# Designing a minibinder against a bacterial diguanylate cyclase

Target diguanylate cyclase: MSWVDQYRALARYNLWMNDKLYALVGKLDDAERKRDRGAFFRSIHGTLNHLLLADRRWMGRFTGDEERFTSRDASGKAIEFTALSQELYADFDDLSRERARTDADIVAWVHQIDEQALSGDLTFALRGTVLTKPLWWAVGHCFNHQTHHRGQVTTLLTQMGIDPGVTDLFAMLVEEKPAP

Starting binder: GLTDEEAEEAHNELYDVYAPQPSPASAEEVKEMLKGLSVEELRDLAFWIAQNQLDGFSIDLLDIILDFMEENGKENPELLKIAAIVDIMV

Modelled complex:
């Protein structure tokens, strides 16, 4: 059992949860998704946009390919970063499509790294400040951050009388079968 | 600079301008309001926001304050590091 195996499991969990959550949230009216319900990013829609924004910024840092992970509008024009709270995609179908694409990219990326890469450092600039931190800190933070904000969304759904279904990492792992 | 109460009052005034309609336009309105604050007061306000993190729109104000300080030659390396860390964690 290795650290990379754990992060690969967390990447599968992230994709598994986002697929289920977006399918459930997609059944809501657009106004229901966007209604301010007092969460940290106000609404389900705001929280999901924040998660996508954060994940794509991290993927740009992890891969060293910021251009690849720049979010783009329908015309292909780059969407400028303006705020952590920004509405990256107003349209839920666009948001969902980019979420799914990003989750696939995260899964692919964790399969490209090994224990040596994971034990090394990540160096990146943010607002002109150069930060150097262990890579495994940043990768672990990303999955923890996703679960944190998804927890905010499932809380909102429960308050609306909507069952978010099974969210347990352990349940996913029990249901999986070893590859031959 | 600002006492904690004064920083909270300043934050709430900025929040009421920005948070109802978060946009580049309301961010510029906030920057106009920041012109009345000294470098020390801007620093105290930014530290207060970083420590009190009301919601994601309050955190946006920290970024707006830092943009304003950079635009006006008032950079503060310690605040930039704090803002970078908060941006990562939120």
């Amino acid at each position: 059992m290795s650290w990379v195996d754990q992060y690969r499991a967390l990447a599968r969990y992230n994709l598994w949860m986002n697929d289920k959550l977006y399918a459930l949230v997609g059944k809501l009216d657009d106004a229901e998704r966007k209604r301010d319900r007092g969460a940290f990013f106000r609404s389900i829609h705001g929280t999901l946009n924040h998660l996508l924004l954060a994940d794509r910024r991290w993927m740009g840092r992890f891969t060293g390919d910021e251009e690849r992970f720049t979010s783009r509008d329908a015309s292909g024009k780059a969407i400028e970063f303006t705020a952590l709270s920004q509405e990256l995609y107003a349209d839920f179908d666009d948001l969902s499509r980019e979420r799914a694409r990003t989750d696939a990219d995260i899964v692919a990326w964790v399969h490209q790294i090994d224990e040596q890469a994971l034990s090394g450092d990540l160096t990146f600039a943010l607002r002109g400040t150069v930060l150097t931190k262990p890579l495994w800190w940043a990768v672990g933070h990303c999955f923890n951050h996703q679960t944190h904000h998804r927890g905010q969304v499932t809380t909102l759904l429960t308050q609306m009388g909507i069952d978010p279904g099974v969210t347990d990492l352990f349940a996913m792992l029990v249901e999986e079968k070893p590859a031959p | 600079g600002l006492t904690d109460e004064e920083a909270e009052e300043a934050h709430n005034e900025l929040y009421d301008v920005y948070a109802p309609q978060p946009s580049p336009a309301s961010a510029e309105e906030v920057k106009e309001m920041l012109k009345g604050l000294s470098v020390e007061e801007l620093r105290d306000l930014a530290f207060w926001i970083a420590q009190n993190q009301l919601d994601g729109f309050s955190i946006d104000l920290l970024d707006i304050i830092l943009d304003f300080m950079e635009e006006n030659g008032k950079e503060n390396p310690e605040l930039l590091k704090i803002a970078a860390i908060v941006d990562i964690m939120v």

All structures and effects on binding here are computed predictions, untested by experiment.

## Round 1: p.Phe57His + p.Ile59Leu + p.Asp87Glu

Binder Phe57 rests against target Phe41, Arg42 and Ser85, Ile59 grazes target Phe40 and Leu84, and Asp87 meets that same leucine.

The variant ranks worse and is dropped. Glu87 gains a salt bridge to target Arg57, but His57 keeps only target Arg42. Lost aromatic packing may outweigh the new charge pair.

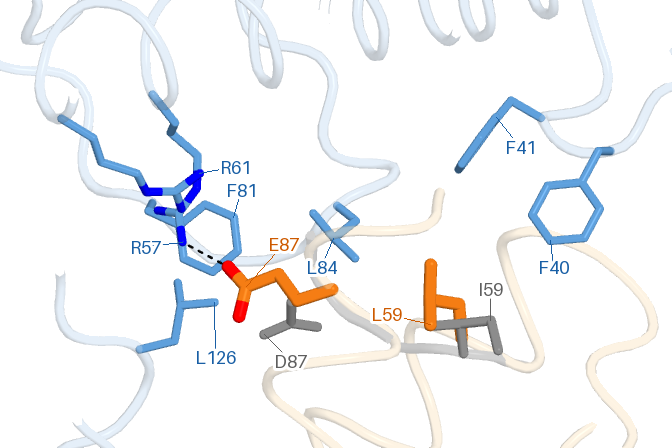
Changes p.Asp87Glu + p.Ile59Leu (old side chains gray, new orange) near target Phe40, Arg57 and Leu84 (blue). These views use one predicted model apiece and draw its polar contacts as dashes; a bond that most other predictions lack is treated as absent in the text.

## Round 2: p.Asp55Ile + p.Lys81Tyr + p.Ala84Leu

Binder loop residue Asp55 touches target Phe40, while Lys81 and Ala84 in helix 5 touch target Thr129 and Leu126, respectively.

The modelled interface deteriorates, so the starting design stays. Ile55 meets target Gly38, and both new helix residues reach target Leu131. Added bulk may explain why the binder shifts and loses backbone hydrogen bonds with target Phe40 and Arg42.

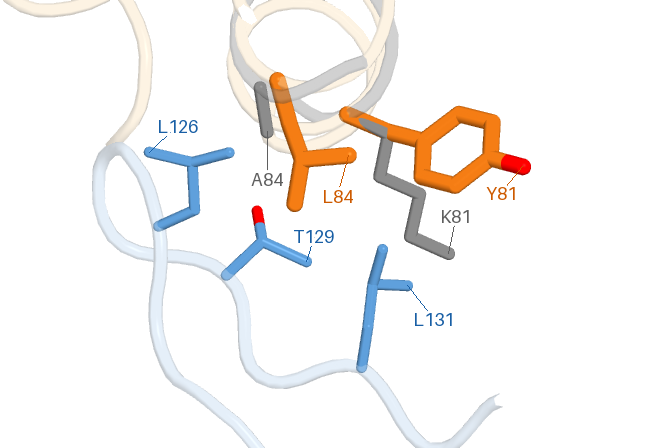
Changes p.Ala84Leu + p.Lys81Tyr beside target Leu126, Thr129 and Leu131.

## Round 3: p.Asp55Asn + p.Asp87Glu

These binder aspartates lie against target Phe40 and Leu84, respectively.

The ranking is essentially unchanged, and neither change is kept. Both contacts persist, and Glu87 again pairs with target Arg57, apparently for little benefit in this setting.

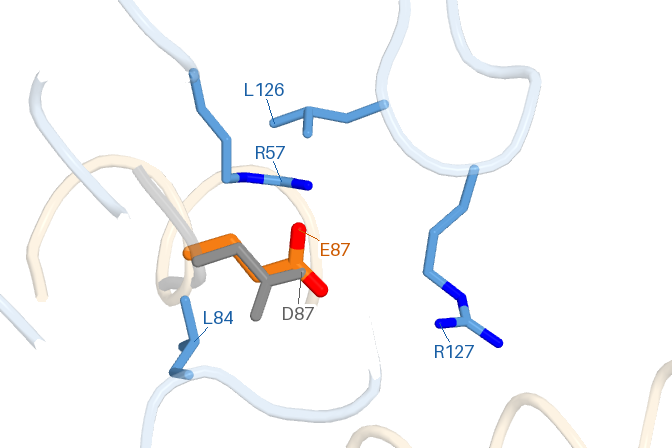
Change p.Asp87Glu among target Arg57, Leu84, Leu126 and Arg127.

## Round 4: p.Asp60Asn + p.Asp63Met

In binder helix 4, Asp60 hydrogen-bonds to target Ser85 and the Leu84–Ser85 backbone, while Asp63 forms a salt bridge with target Arg127.

This pair ranks far worse and is discarded. The binder can no longer be placed reliably, suggesting that one or both carboxylates anchor it.

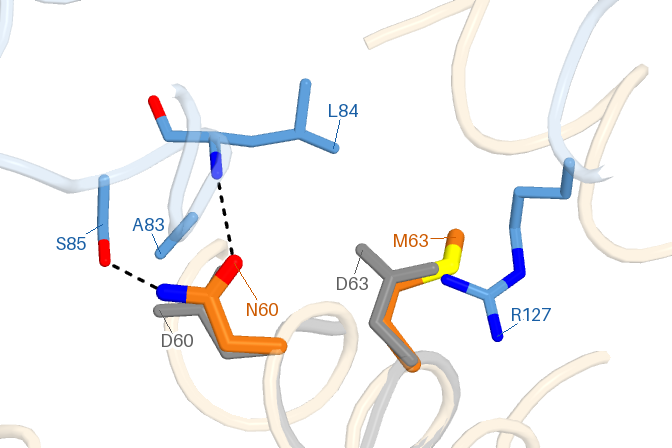
Changes p.Asp60Asn + p.Asp63Met with target Leu84, Ser85 and Arg127.

## Round 5: p.Leu79Tyr + p.Asp87Glu

In binder helix 5, Leu79 has no consistent target contact, and Asp87 touches target Leu84.

The combination is expected to enhance affinity greatly and becomes the working design. The binder shifts, and Glu87 bridges to target Arg57, Arg61 and Arg127 while lying along target Leu84 and Leu126. Binder Ile49 and Gln53 reach target Phe40, and Asp63 now holds the target's Leu84–Ser85 backbone.

Glutamate's reach and charge seem suited to this arginine cluster, yet it brought no net gain in rounds 1 and 3. Tyr79, still without a steady contact, may favor the new pose indirectly.

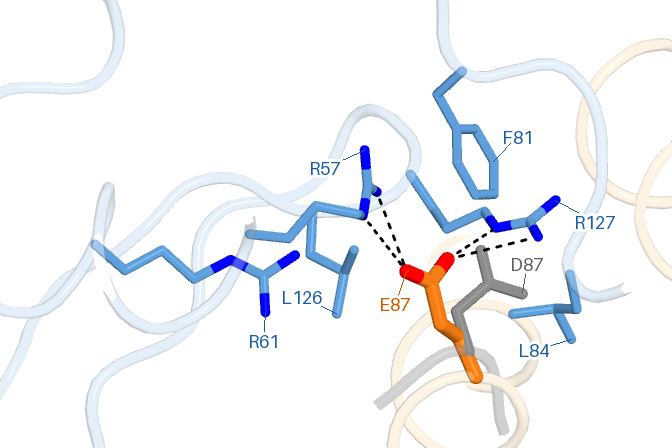
Change p.Asp87Glu with target Arg57, Arg61 and Arg127.

## Round 6: p.Asp63Phe + p.Glu87Asn

Binder Asp63 hydrogen-bonds to the target's Leu84–Ser85 loop, and Glu87 engages the arginine cluster.

The result ranks far below the working design. The pose moves, Phe63 leans on target Leu84 and Arg127, and Asn87 manages only hydrogen bonding to that arginine. These neutral contacts probably cannot replace the charged anchors.

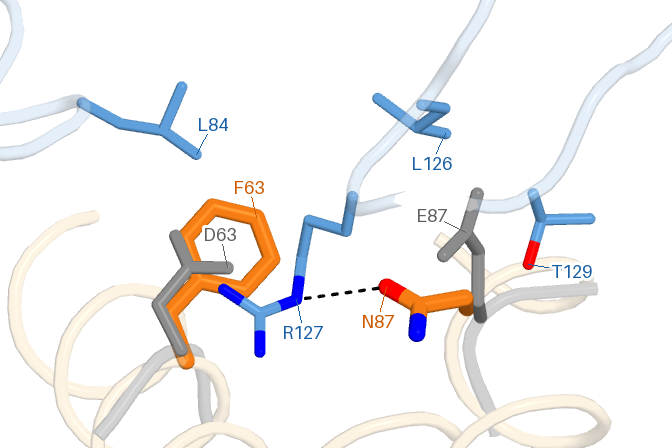
Changes p.Glu87Asn + p.Asp63Phe near target Leu84 and Arg127, with the old binder overlaid on the new pose.

## Round 7: p.Gln53Ser + p.Glu87Gln

Binder loop residue Gln53 touches target Phe40 and hydrogen-bonds to target His148 and Gln152. Glu87 pairs with the target arginines.

Predicted affinity falls sharply, and no dependable pose emerges. Serine may be too short, and glutamine keeps glutamate's size without its charge. Either could be responsible.

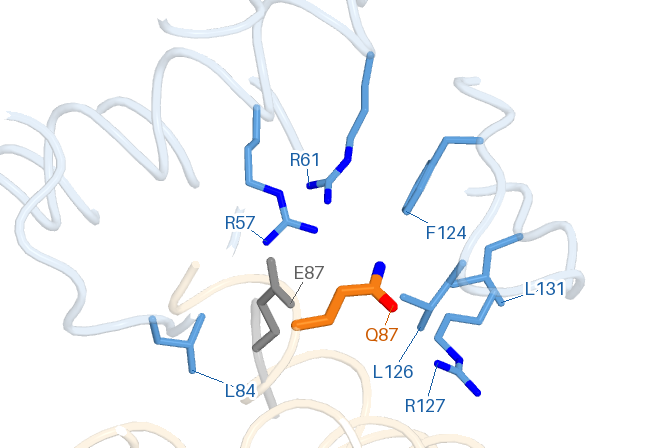
Change p.Glu87Gln with target Arg57, Arg61 and Arg127.

## Round 8: p.Ala7Val + p.Leu54Glu + p.Tyr79Leu

Binder Ala7, in helix 1, and Tyr79 lack stable target contacts, while Leu54 skims the target's Gly38–Phe40 loop.

The modelled interface deteriorates severely. The new residues make little or no contact, yet binder Ile49 and Gln53 lose contacts gained in round 5. This fits an indirect role for Tyr79, though the accompanying changes leave the cause open.

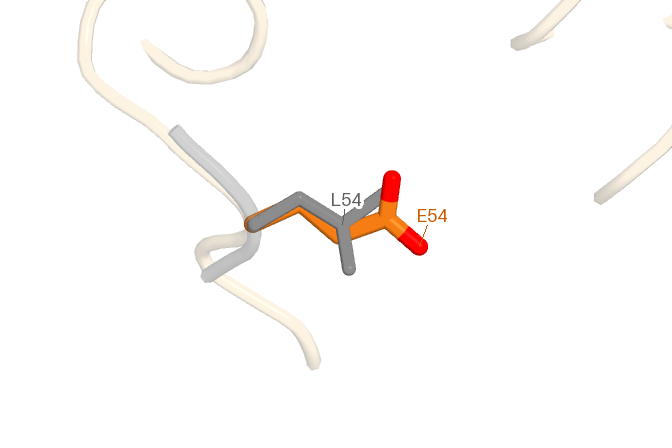
Change p.Leu54Glu, with the old binder overlaid on the new pose and no target residue near enough to draw.

## Round 9: p.Ala84Val + p.Glu87Val

Both binder residues touch target Leu126, and Glu87 also holds the arginine cluster.

The double valine variant ranks far worse. Val84 adds contact with target Thr129 and Leu131, while Val87 keeps the leucine contacts but forms no salt bridges. Extra nonpolar contact seems a poor trade for charge pairing.

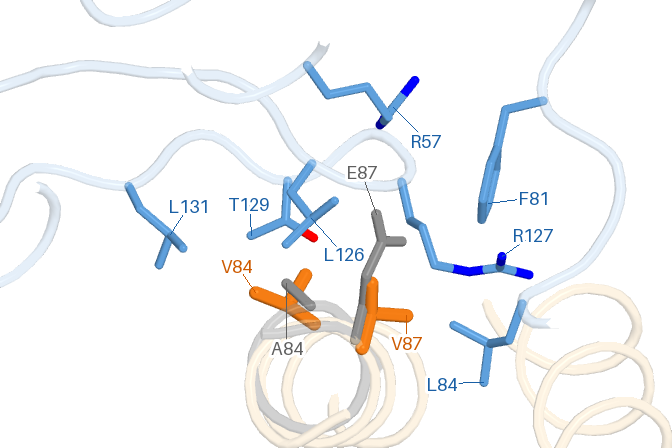
Changes p.Glu87Val + p.Ala84Val near target Arg57, Leu126 and Leu131.

## Round 10: p.Ser58Thr + p.Asp63Pro + p.Lys81Glu

Binder Ser58 and Lys81 brush target Phe40 and Thr129, respectively, and Asp63 grips the target's Leu84–Ser85 loop.

These changes are expected to reduce affinity substantially. Thr58 stays marginal and Glu81 reaches target Leu131, but Pro63 loses hold of the target. Proline is the likeliest cause, since it removes the carboxylate and may distort helix 4.

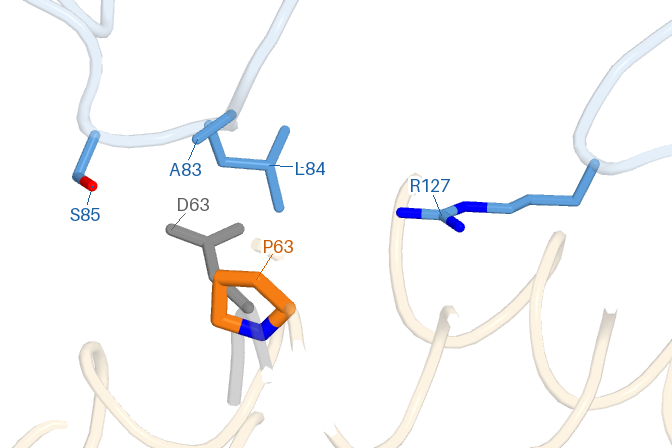
Change p.Asp63Pro beside target Ala83, Leu84 and Ser85.

## Round 11: p.Gly56Glu + p.Ile88Gln

Binder Gly56 hydrogen-bonds through its backbone to target Ala39 and Arg42. Ile88 nestles against target Trp58, Leu126 and His141.

The ranking drops steeply, with no trustworthy placement of the binder. A side chain at 56 may crowd the target loop, while glutamine at 88 puts a polar group into a largely hydrophobic site.

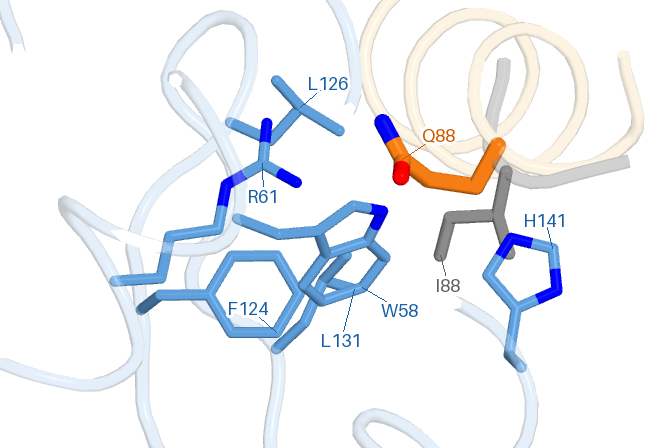
Change p.Ile88Gln with target Trp58, Phe124, Leu126 and His141.

## Round 12: p.Leu66Glu + p.Glu87Trp + p.Val90Tyr

Binder Leu66 lies against target Leu84 and Arg127, and Glu87 meets the arginine cluster. The binder's terminal Val90 touches target Phe40 and Leu84, its backbone hydrogen-bonding to target His50, His145 and His149.

This set ranks far worse, and its pose is uncertain. Lost salt bridges, charge against a leucine and oversized rings are all plausible causes.

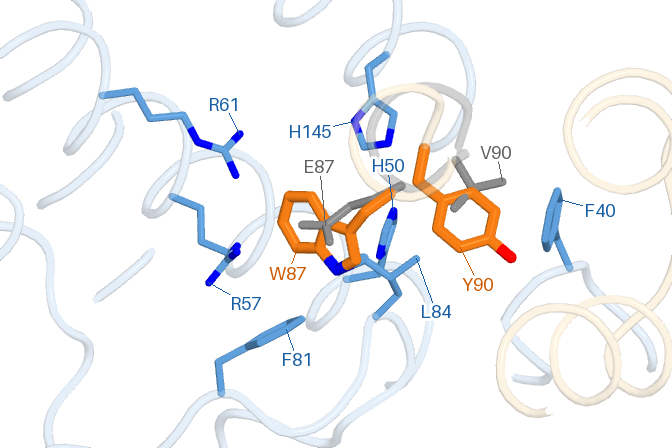
Changes p.Val90Tyr + p.Glu87Trp with target Phe40, His50, Arg57 and His145.

## Round 13: p.Asp63Asn + p.Leu80Asp

Binder Asp63 holds the target's Leu84–Ser85 loop, while Leu80 skirts target Arg127–Thr129.

A large loss of affinity is predicted. Asn63 keeps some hydrogen bonding but loses the backbone of target Ser85, and Asp80 remains peripheral. The amide may be a poorer partner for the loop, or aspartate may destabilize helix 5.

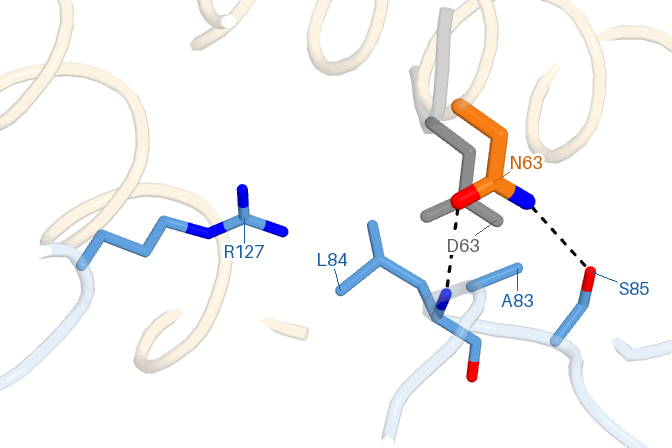
Change p.Asp63Asn next to target Ala83, Leu84 and Ser85.

## Round 14: p.Leu54Ser + p.Phe57Leu + p.Asp63Arg

Binder Leu54 and Phe57 lightly contact the target's Gly38–Arg42 loop, and Asp63 bonds to target Leu84 and Ser85.

The modelled interface deteriorates markedly. Ser54 and Leu57 stay marginal, and Arg63 merely grazes target Thr82, Ala83 and Ser85. Arginine's side chain cannot accept hydrogen bonds from backbone NH groups, which probably explains much of the loss.

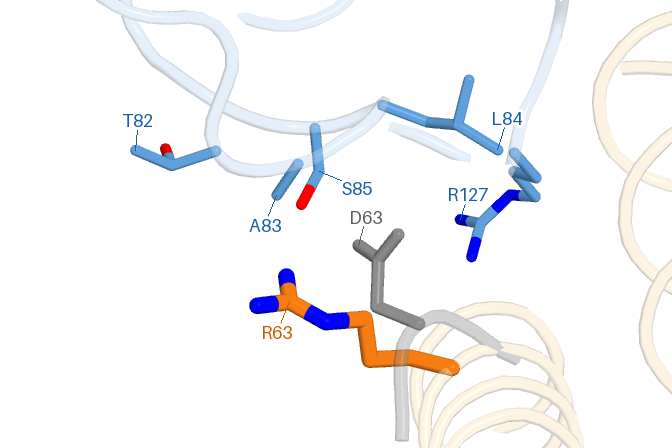
Change p.Asp63Arg near target Thr82, Ala83 and Ser85.

## Round 15: p.Phe57His + p.Ile59Leu + p.Lys81Glu

In the working design, still that of round 5, Phe57 brushes target Arg42, Ile59 sits against target Phe40, Phe41 and Ser85, and Lys81 grazes target Thr129.

The variant ranks better and is kept. Leu59 adds target Leu84 and Glu81 meets target Leu131, although Glu87 loses its bridge to target Arg61. Improved packing is a plausible reason, but no change is isolated. His57 and Leu59 also appeared in round 1; histidine may cost less now because position 57 has little packing to lose.

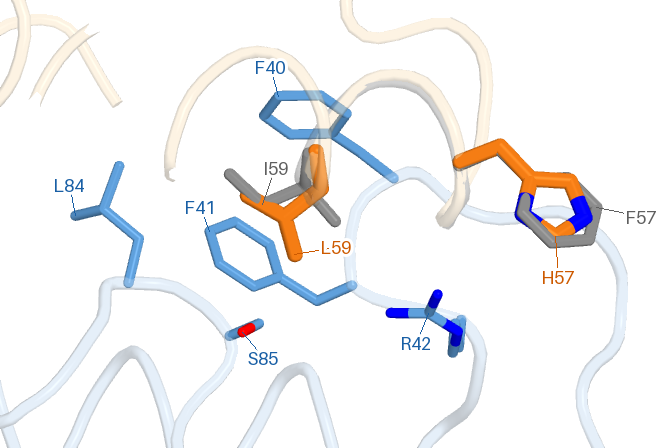
Changes p.Ile59Leu + p.Phe57His with target Phe40, Phe41, Arg42 and Leu84.

## The final design

The best design carries p.Phe57His + p.Ile59Leu + p.Leu79Tyr + p.Lys81Glu + p.Asp87Glu. It ranks far better than the start, with a confidently predicted interface.

Final binder: GLTDEEAEEAHNELYDVYAPQPSPASAEEVKEMLKGLSVEELRDLAFWIAQNQLDGHSLDLLDIILDFMEENGKENPEYLEIAAIVEIMV

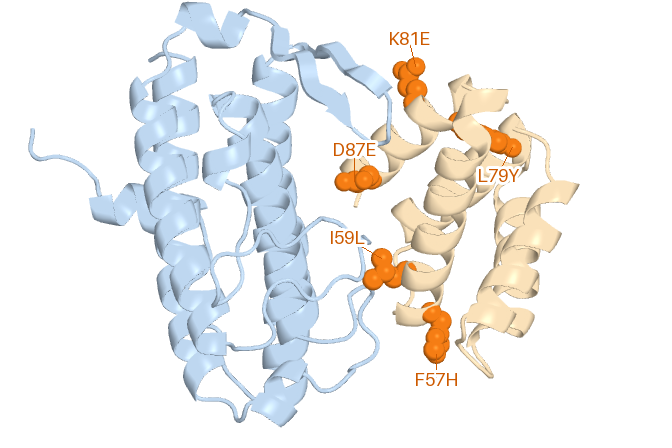
The final complex, with the target pale blue, the binder pale orange and changed side chains as orange spheres.

## What this target wants

The predictions favor acidic anchors on the binder: Asp63 for the target's Leu84–Ser85 backbone and Glu87 for its arginines, with Asp67 and Glu70 also pairing with target Arg127.

Around these, they favor aliphatic side chains: Leu59, Leu66 and Val90 around target Leu84, Ile49 on target Phe40, and Ile88 against target Trp58, Phe124 and Leu126. Binder Gln53 and the backbones of Gly56 and Val90 supply hydrogen bonds. Tyr79 seems worth keeping, though no direct contact explains why.

Variants that remove either anchor's charge, put polar residues at 66, 80 or 88, or enlarge 56, 84 or 90 all rank lower. Those changes came in combinations, so the case for avoidance is strongest at binder positions 63 and 87, where the predicted losses recur.